# Mutating a minibinder against a type 11 methyltransferase

The target, a type 11 methyltransferase from a Rhodospirillaceae bacterium: MKLNIGGATPATGWKTMHPSDTVEADYKGDFGDLGQFEDGSVDTIYSCHLLQRLGYKEEMPQALGECLRVLKPGGELMVSVPDMAALCVLFVHEKITPDHQWHLMRILFGGEVDDDDYNATGFTADFLGSFLSEAGFEDIKCVEDFGLFEDASLEKLNNIPVSLNMKAAKPA

The starting binder, 79 residues long: SDKPMQFSSGSSGDMTIDDLLVLMADLVEEAENAESKSDRQLLKAQARNVKIQIENKGPMTKGQEATLARLDAAAAAVR

Backbone model:
């Protein structure tokens, strides 16, 4: 099973998981609700712009630990989150416009599209890499494009990705 | 003259590792010569994105790895 957490877009070979009652998905919940899955039952987890909603002290380690638990040995976690370092560089650039700053602010802090669209954690590659490593993931790397979905993971401003895209593997 | 910042979406296409190394070298050189700090930081961010593209293309030769390492260090030295 390949699991898209926070997505609702159907794709062949993928199951969707979404916390909203108003979104049709195969499973209900978010990163806090992986207890419904058995150990080693998931081949791949993808999530775009959801993980950053978790608090860094308790929710983040717990969620990543559950991701590791449900993945098969050698299974992959692929996450896209707002790239705080890139956003900061863009935000303070002397040519930035207020309209662009507003858009970057919404990426960084959440868009308030619903009551839960608030970001609690800002990521750099080092921050996310450390969370992944401490959870037990290996082969941690940045990627430009997962080759999976046309979503916010591909957005750029001035040819700089606004998302930090990383993948990691459960040890074999 | 001055170009406004523009949003886009997508990936690097058909550029080779050698093409991307040339692009990265040009960005780093431009960053070294830029007068404003905000331009230097923007060019460094663009160079980092090209580095990620190179690393995603697959295995590199020893010569390509050495070139990438030198460009990465040069980018890091830009303040």
């Amino acid at each position: 099973m390949k699991l898209n957490i926070g997505g609702a877009t159907p794709a062949t070979g993928w199951k969707t998981m979404h916390p909203s009652d108003t979104v049709e998905a195969d499973y209900k919940g978010d990163f806090g609700d992986l207890g419904q899955f058995e150990d080693g039952s998931v081949d791949t987890i993808y999530s775009c712009h959801l993980l950053q909603r978790l608090g860094y002290k308790e929710e983040m380690p717990q969620a990543l630990g559950e991701c590791l638990r449900v993945l098969k040995p050698g299974g992959e976690l692929m996450v896209s989150v707002p790239d705080m370092a890139a956003l900061c560089v863009l935000f303070v650039h002397e040519k930035i416009t207020p309209d662009h700053q507003w858009h970057l602010m919404r990426i960084l802090f959440g868009g308030e599209v619903d009551d839960d669209d608030y970001n609690a954690t800002g990521f750099t590659a080092d921050f996310l890499g450390s969370f992944l490593s401490e959870a037990g993931f290996e082969d941690i790397k940045c990627v430009e494009d997962f080759g999976l979905f046309e979503d916010a993971s591909l957005e750029k401003l001035n040819n700089i990705p606004v998302s930090l895209n990383m993948k990691a593997a459960k040890p074999a | 003259s001055d170009k406004p910042m523009q949003f886009s979406s997508g990936s690097s296409g058909d550029m080779t590792i050698d093409d991307l190394l040339v692009l990265m070298a040009d960005l780093v050189e431009e960053a070294e010569n830029a007068e404003s700090k905000s331009d230097r930081q923007l060019l460094k961010a663009q160079a980092r994105n090209v580095k990620i593209q190179i690393e995603n293309k697959g295995p590199m030769t020893k010569g390509q790895e050495a070139t990438l390492a030198r460009l990465d260090a040069a980018a890091a030295a830009v303040r």

The site centred on the target's Leu154 to Val162, a short strand and its flanking residues. The binder's N-terminal segment paired with this stretch through backbone hydrogen bonds, setting Met5 and Phe7 against target side chains including Leu90, His100 and Leu157. The binder's second helix ran from the target's His93, across Ile160, to the loop carrying Glu144.

All structures and binding effects described here were computed, and none was measured. Each mutant was built on the baseline, meaning the best binder up to that point, and compared with it.

## 1. Phenylalanine in place of Met5, serine in place of Asn56

With phenylalanine in place of Met5 and serine in place of Asn56, predicted affinity rose, and both mutations entered the baseline. In the N-terminal loop, Phe5 touched the same target residues as methionine: Leu90, His93, Ile96, Leu157 and Asn158. On the second helix, Ser56 kept a hydrogen bond to the target's Glu144 backbone but gave up contact with Cys142 and Val143. The binder's Ser11 also left the target's Asp145. These contacts did not explain the gain, and neither mutation could be credited alone.

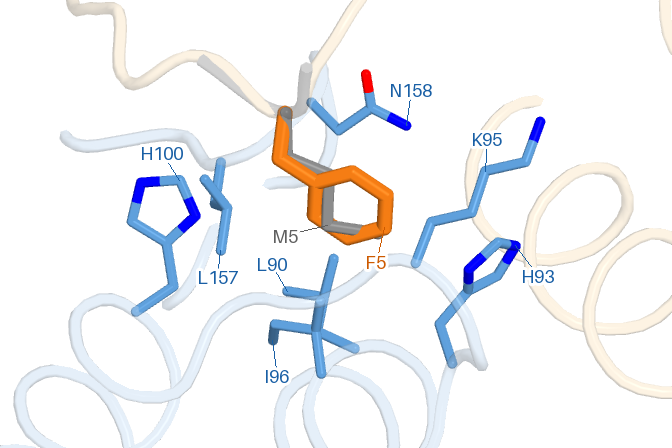
Phenylalanine (orange) in place of Met5 (gray), with target residues in blue, including Leu90, His93, Ile96 and Leu157. Here and below, any dashes link polar atoms that lie close in one sampled model; some don't hold up in repeat predictions, and the text doesn't count them.

## 2. Aspartate in place of Ile52

Aspartate in place of Ile52 made predicted affinity fall sharply, so the baseline stood. From the second helix, isoleucine had rested against the target's Cys142, Val143 and Glu144. The mutant could not be placed reliably, but it probably suffered from losing a nonpolar contact and bringing a negative charge near Glu144.

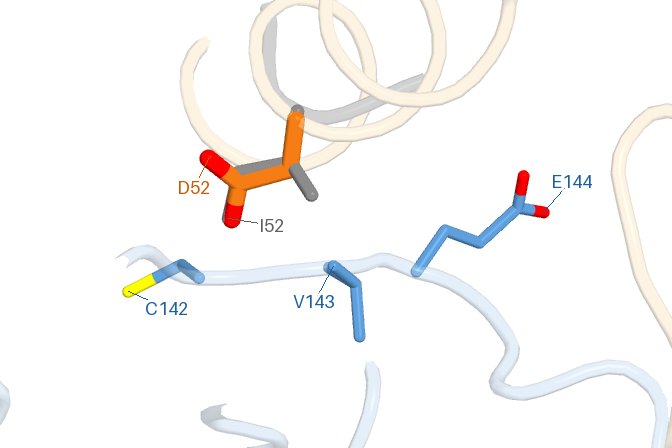
Aspartate in place of Ile52, with the target's Cys142, Val143 and Glu144.

## 3. Leucine in place of Asn49

Leucine in place of Asn49 brought a steep fall in predicted affinity and was discarded. This second-helix asparagine had lain against the target's Pro161 and hydrogen-bonded to the backbone of Asn159. No trustworthy model of the new complex emerged. Leucine's side chain cannot make that bond, a plausible reason for the loss.

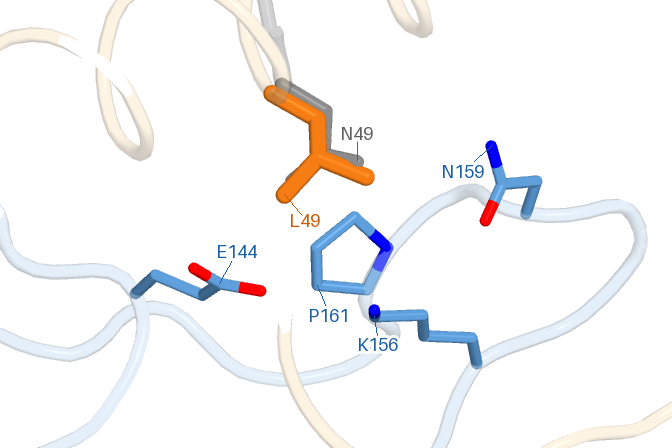
Leucine in place of Asn49, with target residues including Asn159 and Pro161.

## 4. Serine in place of Ala45

With serine in place of Ala45, predicted affinity fell heavily, and alanine stayed. Its methyl group, on the second helix, had met the target's Ile160. The mutant's binding position was uncertain, though burying a hydroxyl against a nonpolar side chain would likely cost hydration without supplying a bonding partner.

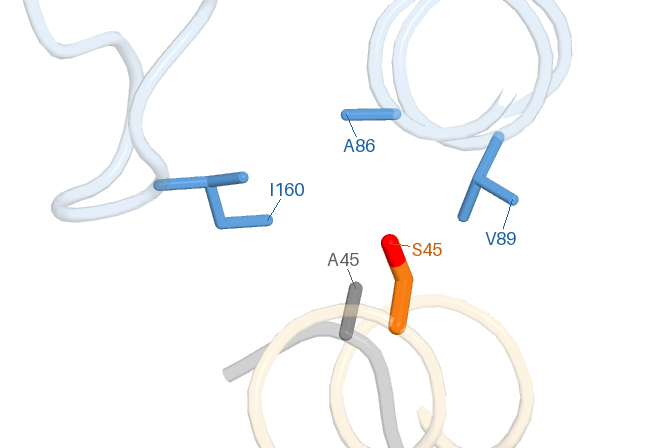
Serine in place of Ala45, with the target's Ala86, Val89 and Ile160.

## 5. Aspartate in place of Phe5, tryptophan in place of Phe7

This mutant combined aspartate in place of Phe5 with tryptophan in place of Phe7. Predicted affinity fell, and the pair was dropped. Asp5 made no lasting target contact, as might be expected of a charge offered to a largely hydrophobic patch. On the binder's strand, Phe7 had touched the target's His100, His103, Glu155 and Leu157, whereas Trp7 lay against Gly147, Glu150 and Leu154.

The binder also lost hydrogen bonds from Gln6 to the target's Asn158, and from Ser12 and Ser56 to its Glu144. That suggested a wider rearrangement, which this mutant alone could not pin on either mutation.

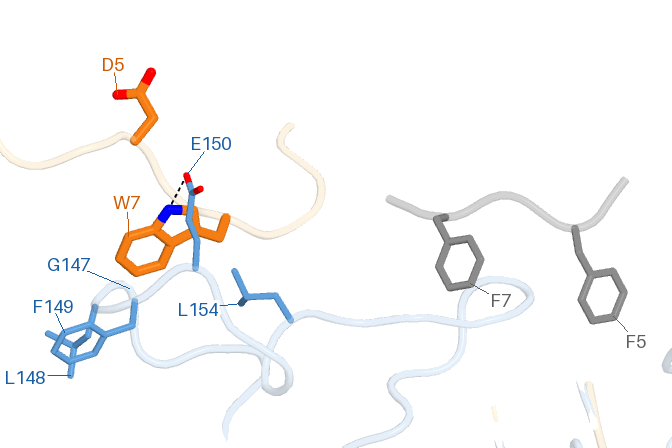
Aspartate in place of Phe5 and tryptophan in place of Phe7, with the old binder overlaid on the new pose near the target's Gly147, Glu150 and Leu154.

## 6. Valine in place of Gln6

Valine in place of Gln6 left predicted affinity about level and was not kept. Both residues made a backbone-to-backbone hydrogen bond with the target's Asn158, so the side chain at this loop position seemed to matter little. A new hydrogen bond between the binder's Ser1 backbone and the target's Lys95 brought no evident benefit.

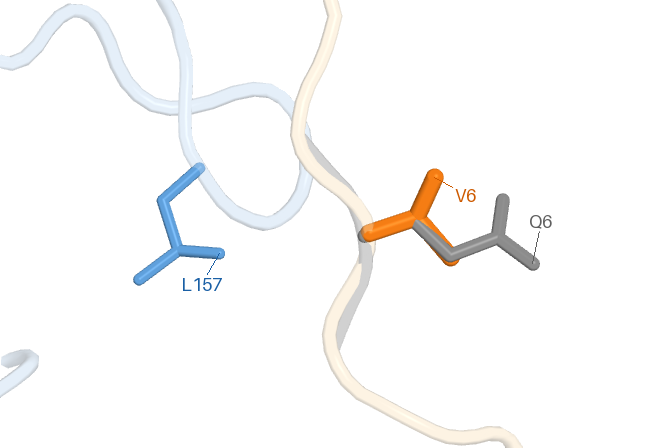
Valine in place of Gln6, beside the target's Leu157.

## 7. Glutamine in place of Leu23

Glutamine in place of Leu23 produced a rise in predicted affinity and joined the baseline. Neither residue, on the binder's first helix, made persistent contact with the target, so the interface offered no explanation.

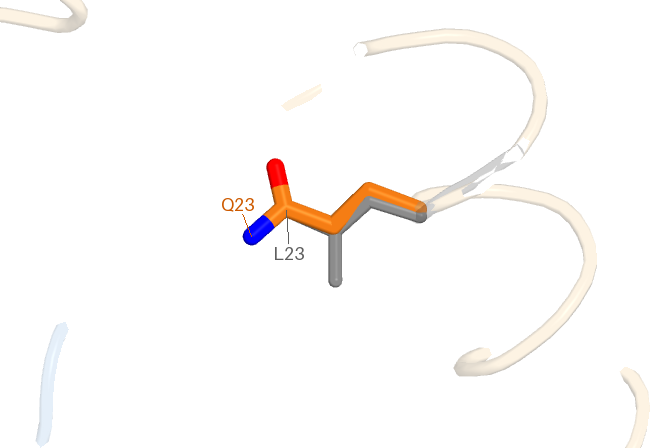
Glutamine in place of Leu23, with no target residue near enough to draw.

## 8. Threonine in place of Ser11

With threonine in place of Ser11, predicted affinity rose, giving a new baseline. Serine in this loop had touched the target's Glu144, while threonine reached Asp145 as well. Its extra methyl group probably improved the fit while preserving a hydroxyl suited to these polar surroundings.

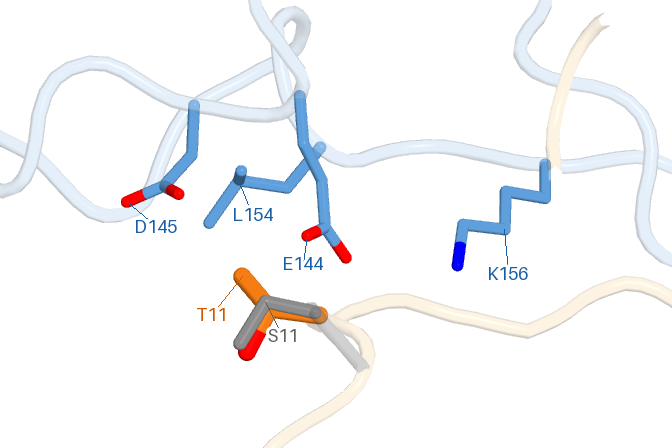
Threonine in place of Ser11, with the target's Glu144, Asp145, Leu154 and Lys156.

## 9. Tyrosine in place of Gln53

Tyrosine in place of Gln53 caused a large fall in predicted affinity and was rejected. It kept the second helix's contact with the target's Glu144 and even added a hydrogen bond to Lys156. However, the binder's Asn49 lost its bond to the target's Asn159 backbone. The bulky ring may have disturbed a more valuable interaction than it created, consistent with mutant 3.

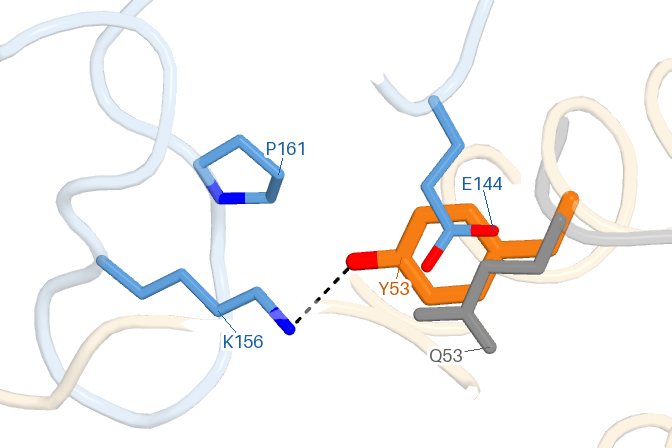
Tyrosine in place of Gln53, with the target's Glu144, Lys156 and Pro161.

## 10. Phenylalanine in place of Ser9

Phenylalanine in place of Ser9 made no clear difference to predicted affinity, so serine remained. On the binder's strand, serine had only grazed the target's Leu154 and Glu155. The ring settled against Leu154, but perhaps stayed too exposed to gain much from it.

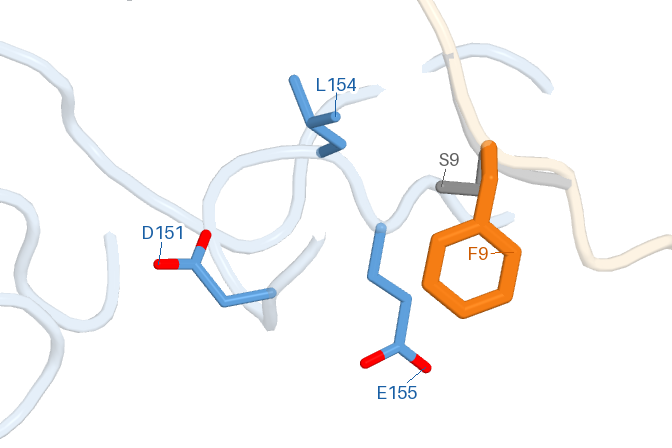
Phenylalanine in place of Ser9, with the target's Asp151, Leu154 and Glu155.

## 11. Tyrosine in place of Ser36

With tyrosine in place of Ser36, predicted affinity fell, leaving the baseline as it was. Serine, in the loop before the second helix, had hydrogen-bonded to the target's Glu94, while tyrosine found no stable partner. Its hydroxyl presumably sat too far from the backbone to do the same job.

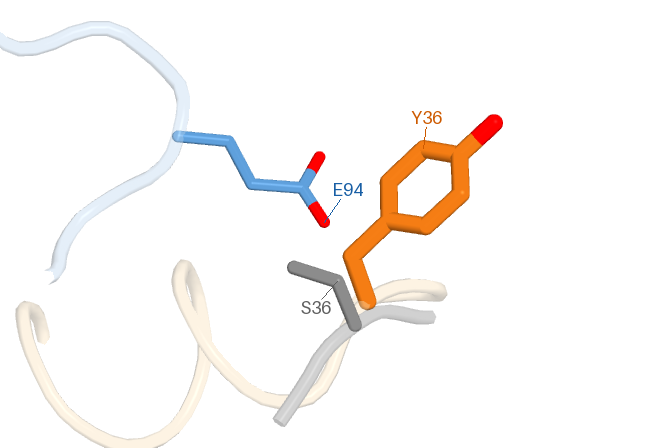
Tyrosine in place of Ser36, with the target's Glu94.

## 12. Tyrosine in place of Ser12

Tyrosine in place of Ser12 sent predicted affinity far down and was discarded. This loop serine had hydrogen-bonded to the target's Glu144 through both backbone and side chain, whereas tyrosine scarcely reached it. A small hydroxyl side chain can cup a carboxylate together with its own backbone, an arrangement the ring probably prevented.

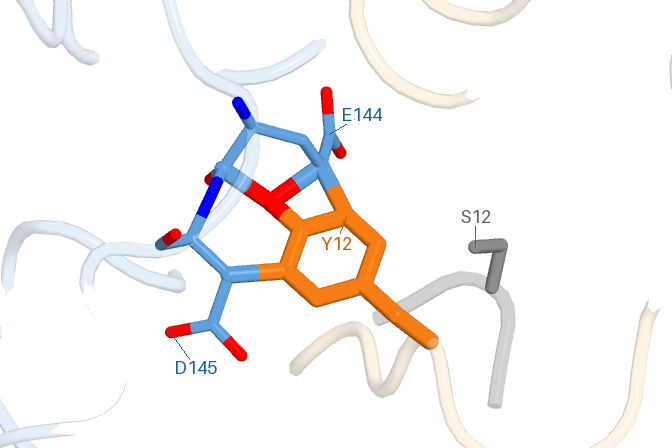
Tyrosine in place of Ser12, with the target's Glu144 and Asp145.

## 13. Methionine in place of Phe5

With methionine back in place of Phe5, predicted affinity held steady, and the baseline kept phenylalanine. Both covered the target's Leu90, His93, Ile96, Leu157 and Asn158. This hinted that Ser56 had supplied the gain in mutant 1, although it was never tested alone.

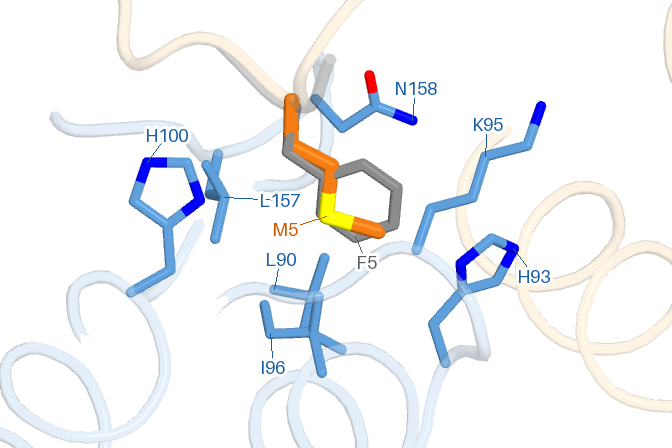
Methionine in place of Phe5, with target residues including Leu90, Ile96 and Leu157.

## 14. Tryptophan in place of Phe7

Tryptophan in place of Phe7, this time alone, made predicted affinity rise and was carried forward. It retained the target's His100, His103 and Leu157, and exchanged Glu155 for Lys156 and Val162. The larger ring appeared to fill the pocket more completely. That made Asp5 the likelier culprit in mutant 5, though the baseline had since changed.

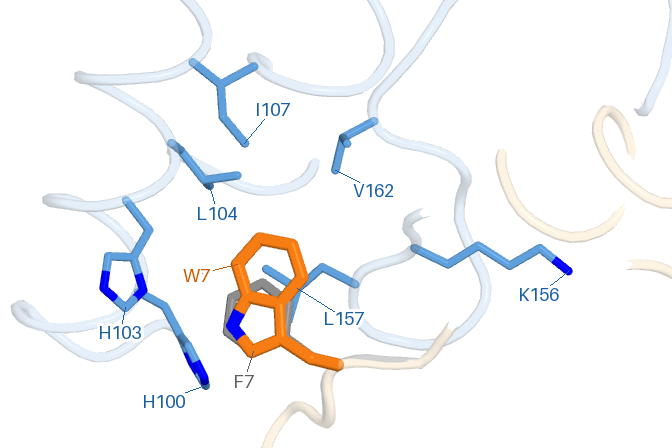
Tryptophan in place of Phe7, with target residues including His100, His103, Lys156, Leu157 and Val162.

## 15. Tyrosine in place of Trp7

With tyrosine in place of Trp7, predicted affinity fell, so tryptophan stayed. Tyrosine still met the target's His100, His103 and Leu157 but lost Lys156 and Val162, and a new contact between the binder's Phe5 and His100 did not compensate. Like phenylalanine, tyrosine seemed too small to fill the space.

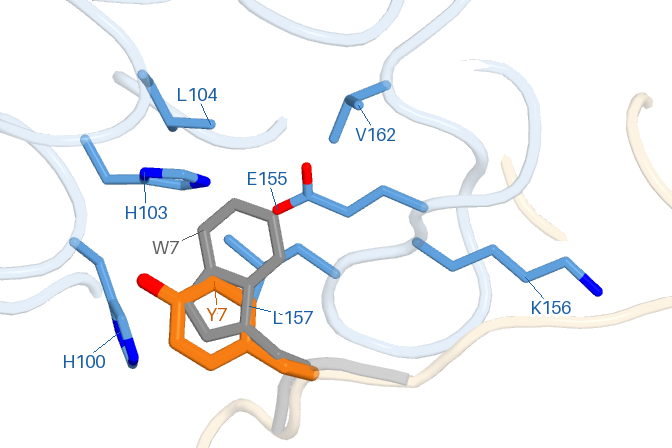
Tyrosine in place of Trp7, with target residues including His100, His103, Leu157 and Val162.

## 16. Methionine in place of Phe5, alongside Trp7

Methionine in place of Phe5, now with Trp7 nearby, left predicted affinity essentially unchanged and was not adopted. Its target partners again matched phenylalanine's, suggesting that this patch favored hydrophobic bulk without requiring a ring.

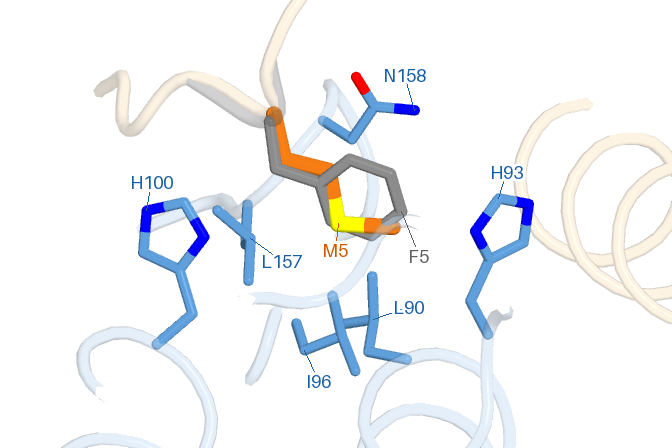
Methionine in place of Phe5, with target residues including Leu90, His93, Ile96 and Asn158.

## 17. Alanine in place of Gly63

Alanine in place of Gly63 had no appreciable effect on predicted affinity, and glycine was retained. Alanine generally stabilizes helices better, but neither residue engaged the target from this spot on the binder's third helix.

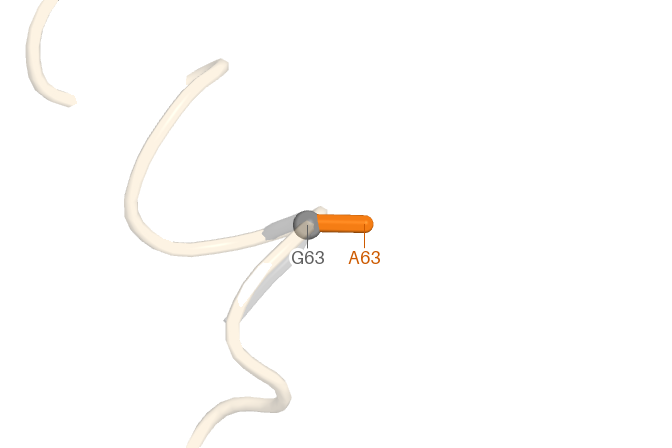
Alanine in place of Gly63, with no target residue close enough to show.

## The best design and what the predictions favor

The best design overall: SDKPFQWSSGTSGDMTIDDLLVQMADLVEEAENAESKSDRQLLKAQARNVKIQIESKGPMTKGQEATLARLDAAAAAVR

It carried Phe5, Trp7, Thr11, Gln23 and Ser56, and its predicted affinity was far above that of the start, with a confidently modelled interface.

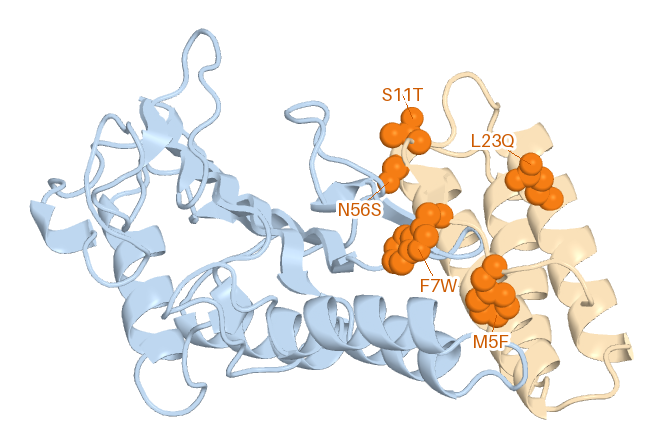
The final complex, with the target pale blue, the binder pale orange and side chains that differ from the start as orange spheres.

Against this target, the predictions favor a binder whose backbone at positions 6, 8 and 10 pairs with the target's Asn158, Lys156 and Leu154. Beside that pairing, they favor phenylalanine or methionine at position 5, and tryptophan at 7 reaching the target's Val162. Near the target's Glu144, they prefer small hydroxyl side chains: threonine at 11, serine at 12 and, less certainly, serine at 56. Glutamine at 23 is also favored, for no reason visible at the interface.

Along the second helix and its preceding loop, the predictions favor keeping the binder's Ala45 and Ile52 for nonpolar packing, Ser36 and Asn49 for hydrogen bonds, and Gln53 against the target's Glu144. They argue against aspartate at 52 and probably at 5, serine at 45, leucine at 49, and tyrosine at 7, 12, 36 or 53. An added contact is not expected to help if it costs an established hydrogen bond such as that of Asn49.